User: The target is a DUF6894 family protein from an unclassified Bradyrhizobium.

Target sequence: MIRYYFDVVIDDDVTVDEEGELLLDVGSARQEASRTLAEIARDDLRLERTIAHLSIIMRTAKGPVCEVIFEWDPKSLQ

Starting antibody Fv, with heavy (HC) and light (LC) chains each numbered sequentially: VH: EVTLKESGPALVKPTQTLTLTCTFSGFLNDGDIGTLGWIRQPPGKALEWLANINYKDEKHYNPSLKNRLTISKDTSKNQVVLTMTNMDPVDTATYYCARAARLIFEVWGQGTMVTVSS VL: DIQMTQSPSSLSASVGDRVTITCLASEDILNLLAWYQQKPGKAPKLLIYAAGLLASGVPSRFSGSGSGTDYTLTISSLQPEDFATYYCQQHYSRSLTFGGGTKVEIK

This is the structural model for those sequences.
Amino acid sequence: MIRYYFDVVIDDDVTVDEEGELLLDVGSARQEASRTLAEIARDDLRLERTIAHLSIIMRTAKGPVCEVIFEWDPKSLQ
Amino acid sequence: EVTLKESGPALVKPTQTLTLTCTFSGFLNDGDIGTLGWIRQPPGKALEWLANINYKDEKHYNPSLKNRLTISKDTSKNQVVLTMTNMDPVDTATYYCARAARLIFEVWGQGTMVTVSS
Amino acid sequence: DIQMTQSPSSLSASVGDRVTITCLASEDILNLLAWYQQKPGKAPKLLIYAAGLLASGVPSRFSGSGSGTDYTLTISSLQPEDFATYYCQQHYSRSLTFGGGTKVEIK
């Protein structure tokens, strides 16, 4: 179990995650990041798309691991 | 592919107003243009950020220069315009347009050299 | 404004050398630090962001580390194309600031 931190990036704003979440491995953390991004994107589409960049920077105590970027797909907007 | 190109005068006299235009083309992110900014670099010196404008028309300026700077966009022409008043020889620099996300500049124009002299 | 102090201002190195460049922020920037490479007559190129994430297409010999106020760019084995000037930039505050640059020259 490793503690992963999920810093949410919306356009130029970064919200730093100070709590983190204990997860089994990096695969589980990527799945959690992807689920969170999908929820944010879904809410943005319901109200009007206003977000140009949406991602999560995944971190551990040792530093950044990766950035998971939400890719907008025109077909997903129909 | 996103491209950015700066245009404006190569020579400006002291006290005049500089107007620079950044023309952008290509897809920035699934049709979004994101944030465009201006950065300058005097010959042989460091980079200095000037201003940003995003697709929601939110604007941010370098605090030390904000009284001299105006940034705007003309979406009908795919242009972002920077105006800088009261030019001085110390403002001689290469001026870059760049596209930002997360407040980092991922795509840069080639830059345009502006000389301020009598 | 957050002041960024780079050191050294210049260094001489040979191909194959390990090169380390430092960047100090005047306050905690929460790992939101980018590194750019600039060759003479060219626009800067993004190398690293968020202190340690490589930008697309950047060779793995480049790495970034640090936290709080102290950050480092390392080139593990210097190549001929790496002779350039390097700039750090904090991307924590909307009042964006760059370091003074570090010129890496051929010894």

Model: All structures and binding effects here are computed predictions, not measurements.

User: What does HC Gly31Ile do?

Model: It is expected to enhance affinity greatly, and this mutant becomes the current lead. Glycine at this CDR-H1 position makes no steady contact, whereas isoleucine lies against the target loop of Arg49, Thr50, Ile51 and Ala52. The branched hydrocarbon probably buries surface that glycine leaves exposed.

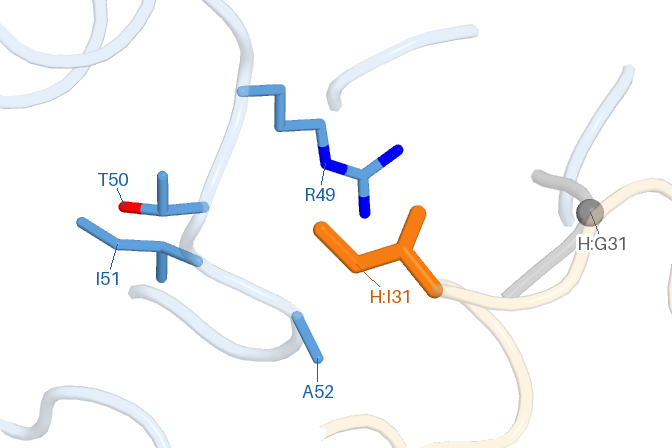
HC Gly31Ile, with the old residue in gray, the new in orange, and target Arg49, Thr50, Ile51 and Ala52 in blue. Only one of the repeated predictions is pictured each time, with dashes for its possible hydrogen bonds; some don't hold up in repeat predictions, and the text doesn't count them.

User: And HC Asn29Ser, in the same loop?

Model: Predicted affinity is about the same, so the current lead stays. Neither small polar side chain holds a contact with the target.

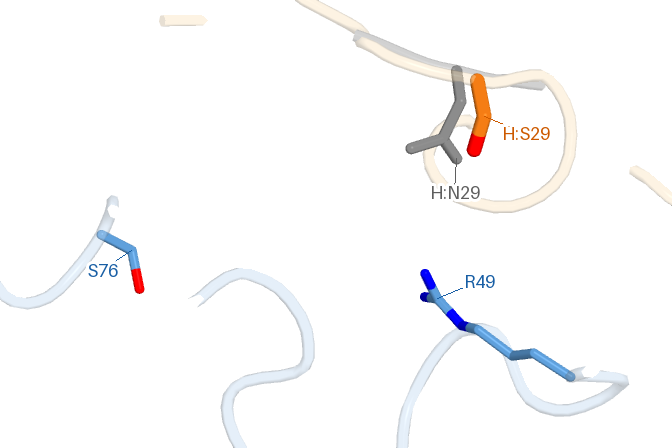
HC Asn29Ser, with target Arg49 and Ser76.

User: What about HC Arg102Phe?

Model: This edit is expected to reduce affinity sharply and is dropped. The CDR-H3 arginine rests against target Val9, His53 and Glu67, forms a salt bridge with Glu67, and hydrogen-bonds through its backbone to Asp12. Phenylalanine cannot supply that charge pairing, a plausible cause, but the mutant's pose is too uncertain to describe its contacts.

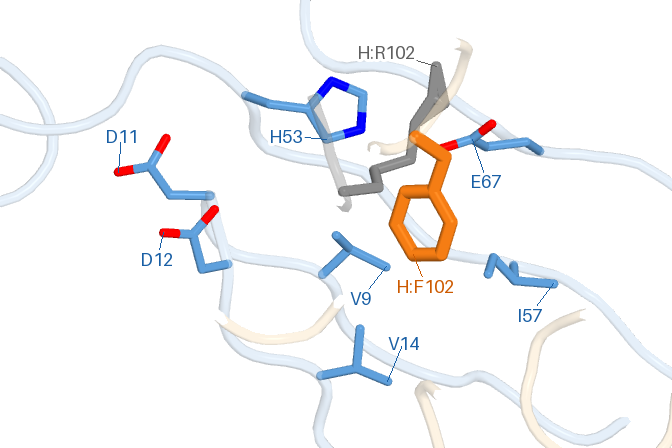
HC Arg102Phe, with target residues including Val9, Asp12, His53 and Glu67.

User: How does LC Gly52Ser fare?

Model: It is expected to leave affinity essentially unchanged and is not kept. Glycine in CDR-L2 only grazes target Pro64, while serine hydrogen-bonds to that residue's backbone. LC Asn31 also gains contact with target Pro64, and LC Leu53 with target Val65. Extra contacts need not pay, perhaps because a polar group gives up water to make them.

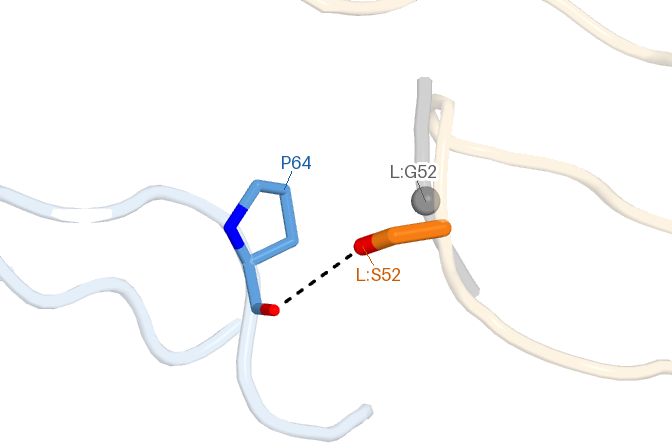
LC Gly52Ser, with target Pro64.

User: What happens with HC Leu28Thr?

Model: Little change in affinity is expected, and the current lead stands. Leucine in CDR-H1 touches target Ser76, while threonine has no steady partner, suggesting that this contact contributes little.

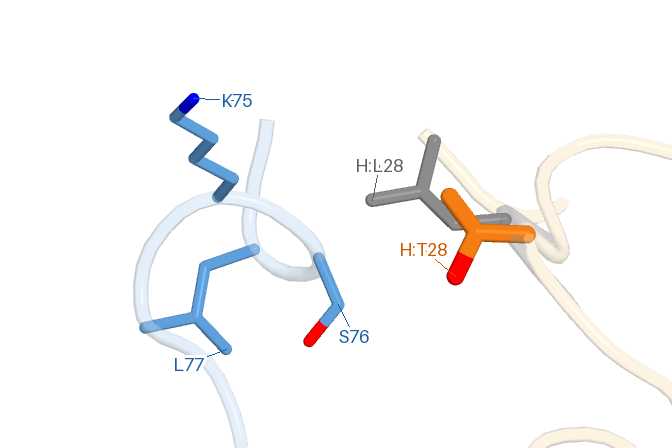
HC Leu28Thr, with target Lys75, Ser76 and Leu77.

User: And HC Ala101Arg?

Model: This mutant is expected to enhance affinity and becomes the current lead. Both residues sit against target His53 from CDR-H3, and the hydrogen bond between HC Thr35 and target Asp12 disappears, so these contacts do not explain the gain. Arginine's reach and positive charge may suit this acidic site.

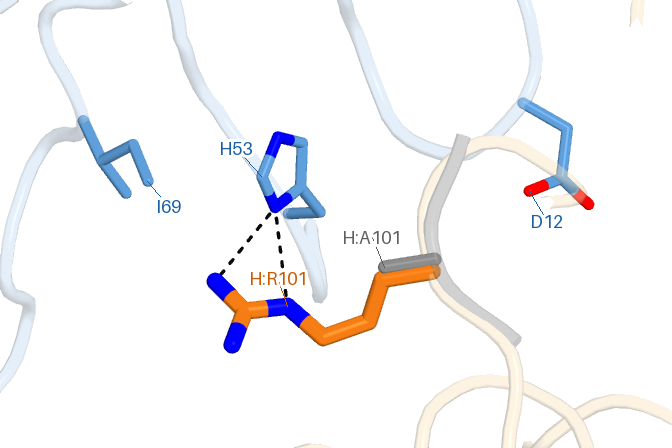
HC Ala101Arg, with target Asp12, His53 and Ile69.

User: What does HC Arg102Lys do?

Model: It is expected to reduce affinity, so arginine stays. Lysine preserves the packing, the backbone bond to target Asp12 and the salt bridge to Glu67, and HC Thr35 regains its bond. Missing is the hydrogen bond that arginine makes to target His53 in the current lead. Charge alone seems insufficient, and arginine's broad, flat guanidinium group may fit better.

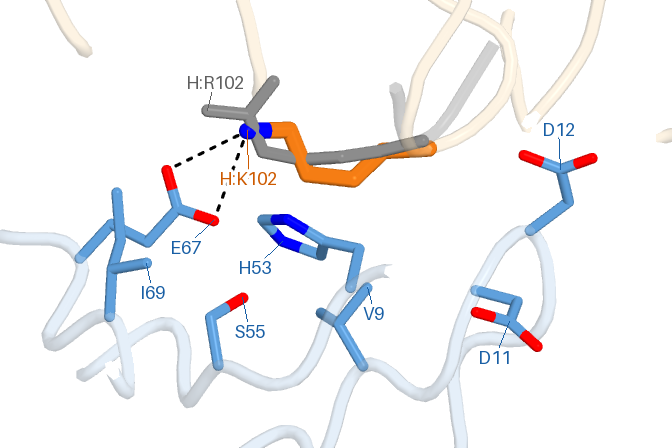
HC Arg102Lys, with target residues including Val9, Asp12, His53 and Glu67.

User: How about the same swap elsewhere, LC Arg94Lys?

Model: Affinity is expected to hold steady, and the edit is not adopted. Either residue forms a salt bridge from CDR-L3 to target Asp13, so the shape of the charged group seems unimportant here.

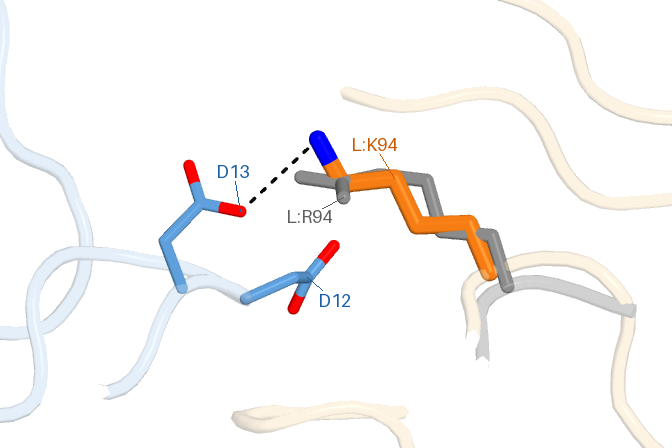
LC Arg94Lys, with target Asp12 and Asp13.

User: What about HC Arg102Trp?

Model: Tryptophan is expected to reduce affinity and is set aside. It keeps the backbone bond to target Asp12 and lies against Val9, Asp12, Val14 and Ile57, but abandons His53 and Glu67. HC Arg101 takes over the salt bridge, LC Leu53 reaches target Ile57, and LC Leu32 loses target Val14. This rearrangement apparently cannot replace arginine's fit.

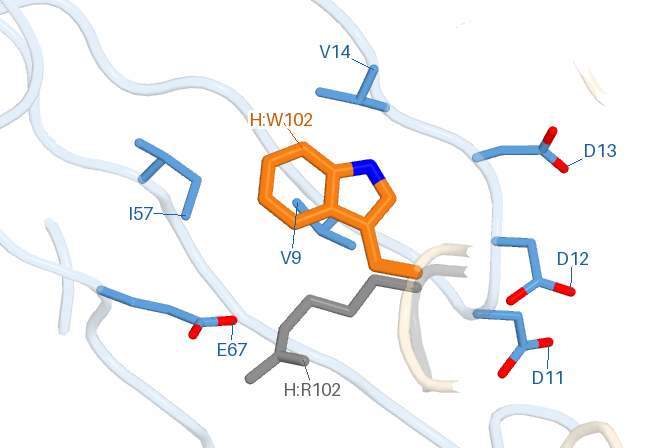
HC Arg102Trp, with target residues including Val9, Asp12, Val14, Ile57 and Glu67.

User: How does LC Asn31Tyr fare?

Model: The edit is expected to enhance affinity and joins the current lead. Asparagine in CDR-L1 merely brushes target Arg59. Tyrosine hydrogen-bonds to target Asp7 and nestles against Asp7, Ile57, Arg59 and Pro64, while LC Leu30 gains contact with target Val16. A ring tipped with a hydroxyl probably suits this mix of nonpolar and charged residues.

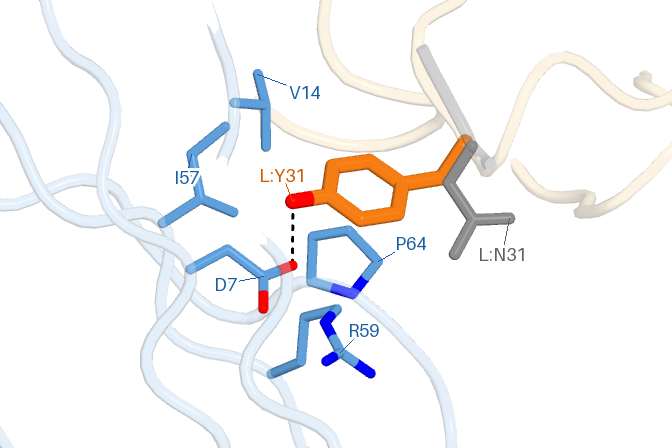
LC Asn31Tyr, with target Asp7, Val14, Ile57, Arg59 and Pro64.

User: And LC Leu53Gln?

Model: This one is expected to reduce affinity, so leucine remains. From CDR-L2, leucine covers target Pro64, Val65 and Cys66, whereas glutamine retains only Cys66. HC Arg102 also loses its hydrogen bond to target His53. A polar amide is likely a poor match for this hydrophobic stretch.

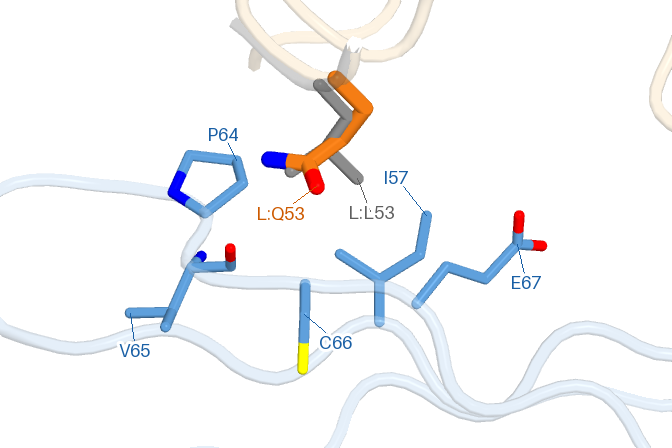
LC Leu53Gln, with target Ile57, Pro64, Val65, Cys66 and Glu67.

User: What does the framework edit LC Tyr49Ile do?

Model: No clear shift in affinity is expected, and the current lead keeps tyrosine. Isoleucine still touches target Glu67 but lacks tyrosine's hydrogen bond to it. HC Tyr55 loses packing against target Asp11, and HC Arg102 loses its bonds to target Asp12 and His53. New contacts from LC Ala50 to target Pro64 and LC Leu53 to target Glu67 may compensate.

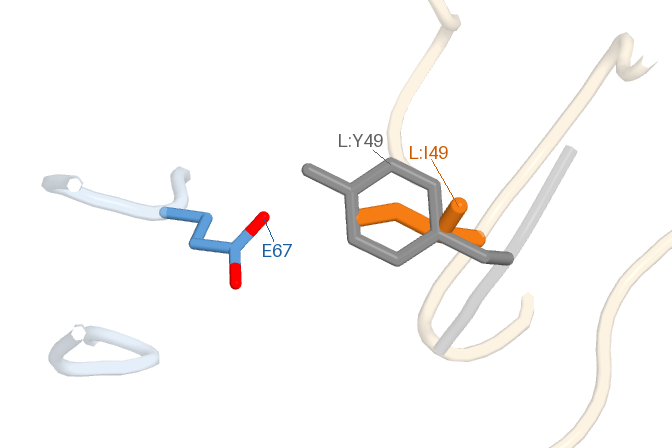
LC Tyr49Ile, with target Glu67.

User: What about LC Leu53Ile?

Model: Expected affinity is much the same, so leucine stays. Isoleucine keeps target Pro64 and Cys66 but lets go of Val65. Set beside the glutamine mutant, this suggests that nonpolar contact with Pro64 matters more than reaching Val65.

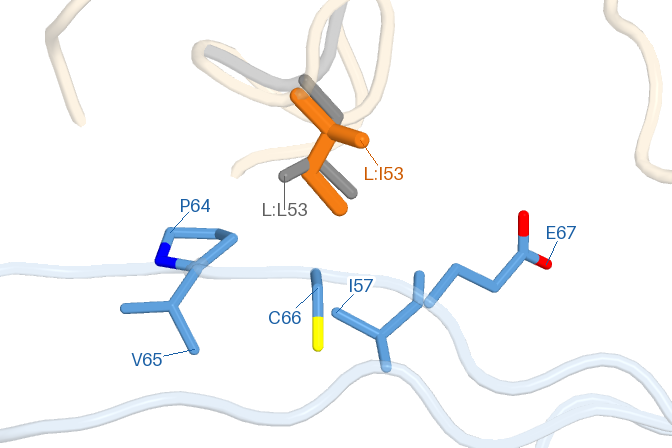
LC Leu53Ile, with target Ile57, Pro64, Val65, Cys66 and Glu67.

User: How does LC Arg94Lys fare now that the current lead has LC Tyr31?

Model: Again it is expected to leave affinity about level, and it is not kept. The salt bridge to target Asp13 persists. HC Arg102 loses its hydrogen bond to target His53 without evident cost, so that bond alone probably does not explain the preference for arginine at HC 102.

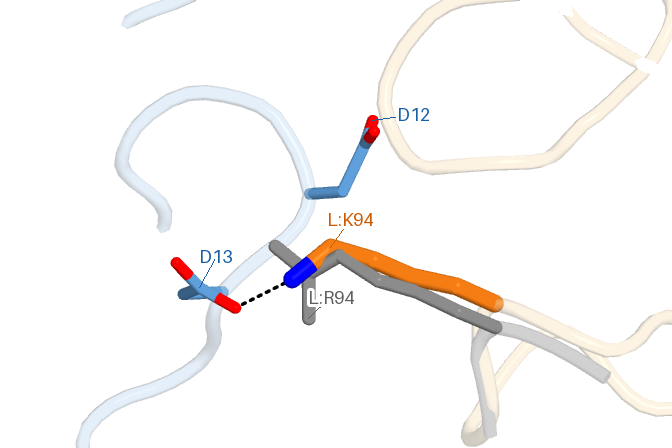
LC Arg94Lys, with target Asp12 and Asp13.

User: And LC Tyr31Met?

Model: Methionine is expected to reduce affinity, so tyrosine is retained. The hydrogen bond to target Asp7 and the ring's packing give way to glancing contact with Arg59, Gly63 and Pro64, and LC Leu30 loses target Val16. Like asparagine, flexible methionine seems unable to cover this patch.

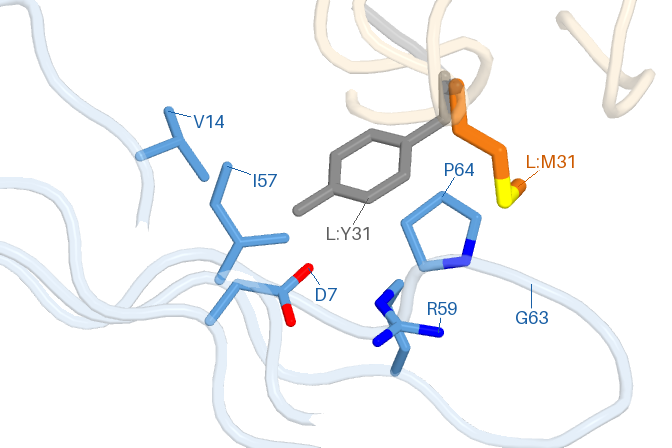
LC Tyr31Met, with target Asp7, Val14, Ile57, Arg59, Gly63 and Pro64.

User: Which design ranks highest overall?

Model: The mutant combining HC Gly31Ile, HC Ala101Arg and LC Asn31Tyr. Together these edits are expected to enhance affinity greatly over the start, and the interface is modelled with confidence.

Its sequence: VH: EVTLKESGPALVKPTQTLTLTCTFSGFLNDIDIGTLGWIRQPPGKALEWLANINYKDEKHYNPSLKNRLTISKDTSKNQVVLTMTNMDPVDTATYYCARARRLIFEVWGQGTMVTVSS VL: DIQMTQSPSSLSASVGDRVTITCLASEDILYLLAWYQQKPGKAPKLLIYAAGLLASGVPSRFSGSGSGTDYTLTISSLQPEDFATYYCQQHYSRSLTFGGGTKVEIK

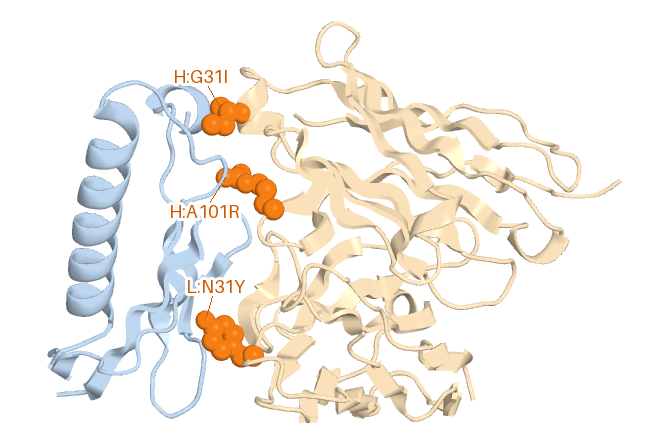
The whole final complex, with the target pale blue, the binder pale orange and side chains that differ from the start as orange spheres.

User: What does this target want from a binder?

Model: The predictions favor isoleucine at HC 31 against the target's Arg49 to Ala52 loop, and tyrosine at LC 31 spanning target Asp7, Ile57, Arg59 and Pro64. They favor arginine at HC 101, which in the final model touches target His53 and bonds to the Ala52 backbone, and at HC 102, against target Val9, His53 and Glu67. LC 53 suits leucine or isoleucine beside target Pro64 and Cys66, while LC 94 accepts arginine or lysine opposite target Asp13. HC Tyr55 and HC Leu103 also engage target Asp11 and Asp12 respectively, though no edit tests them.

The predictions argue against phenylalanine, tryptophan or even lysine at HC 102, glutamine at LC 53, and asparagine or methionine at LC 31. Overall, they favor side chains that match a whole patch in shape and chemistry, while a single hydrogen bond gained or lost often changes little.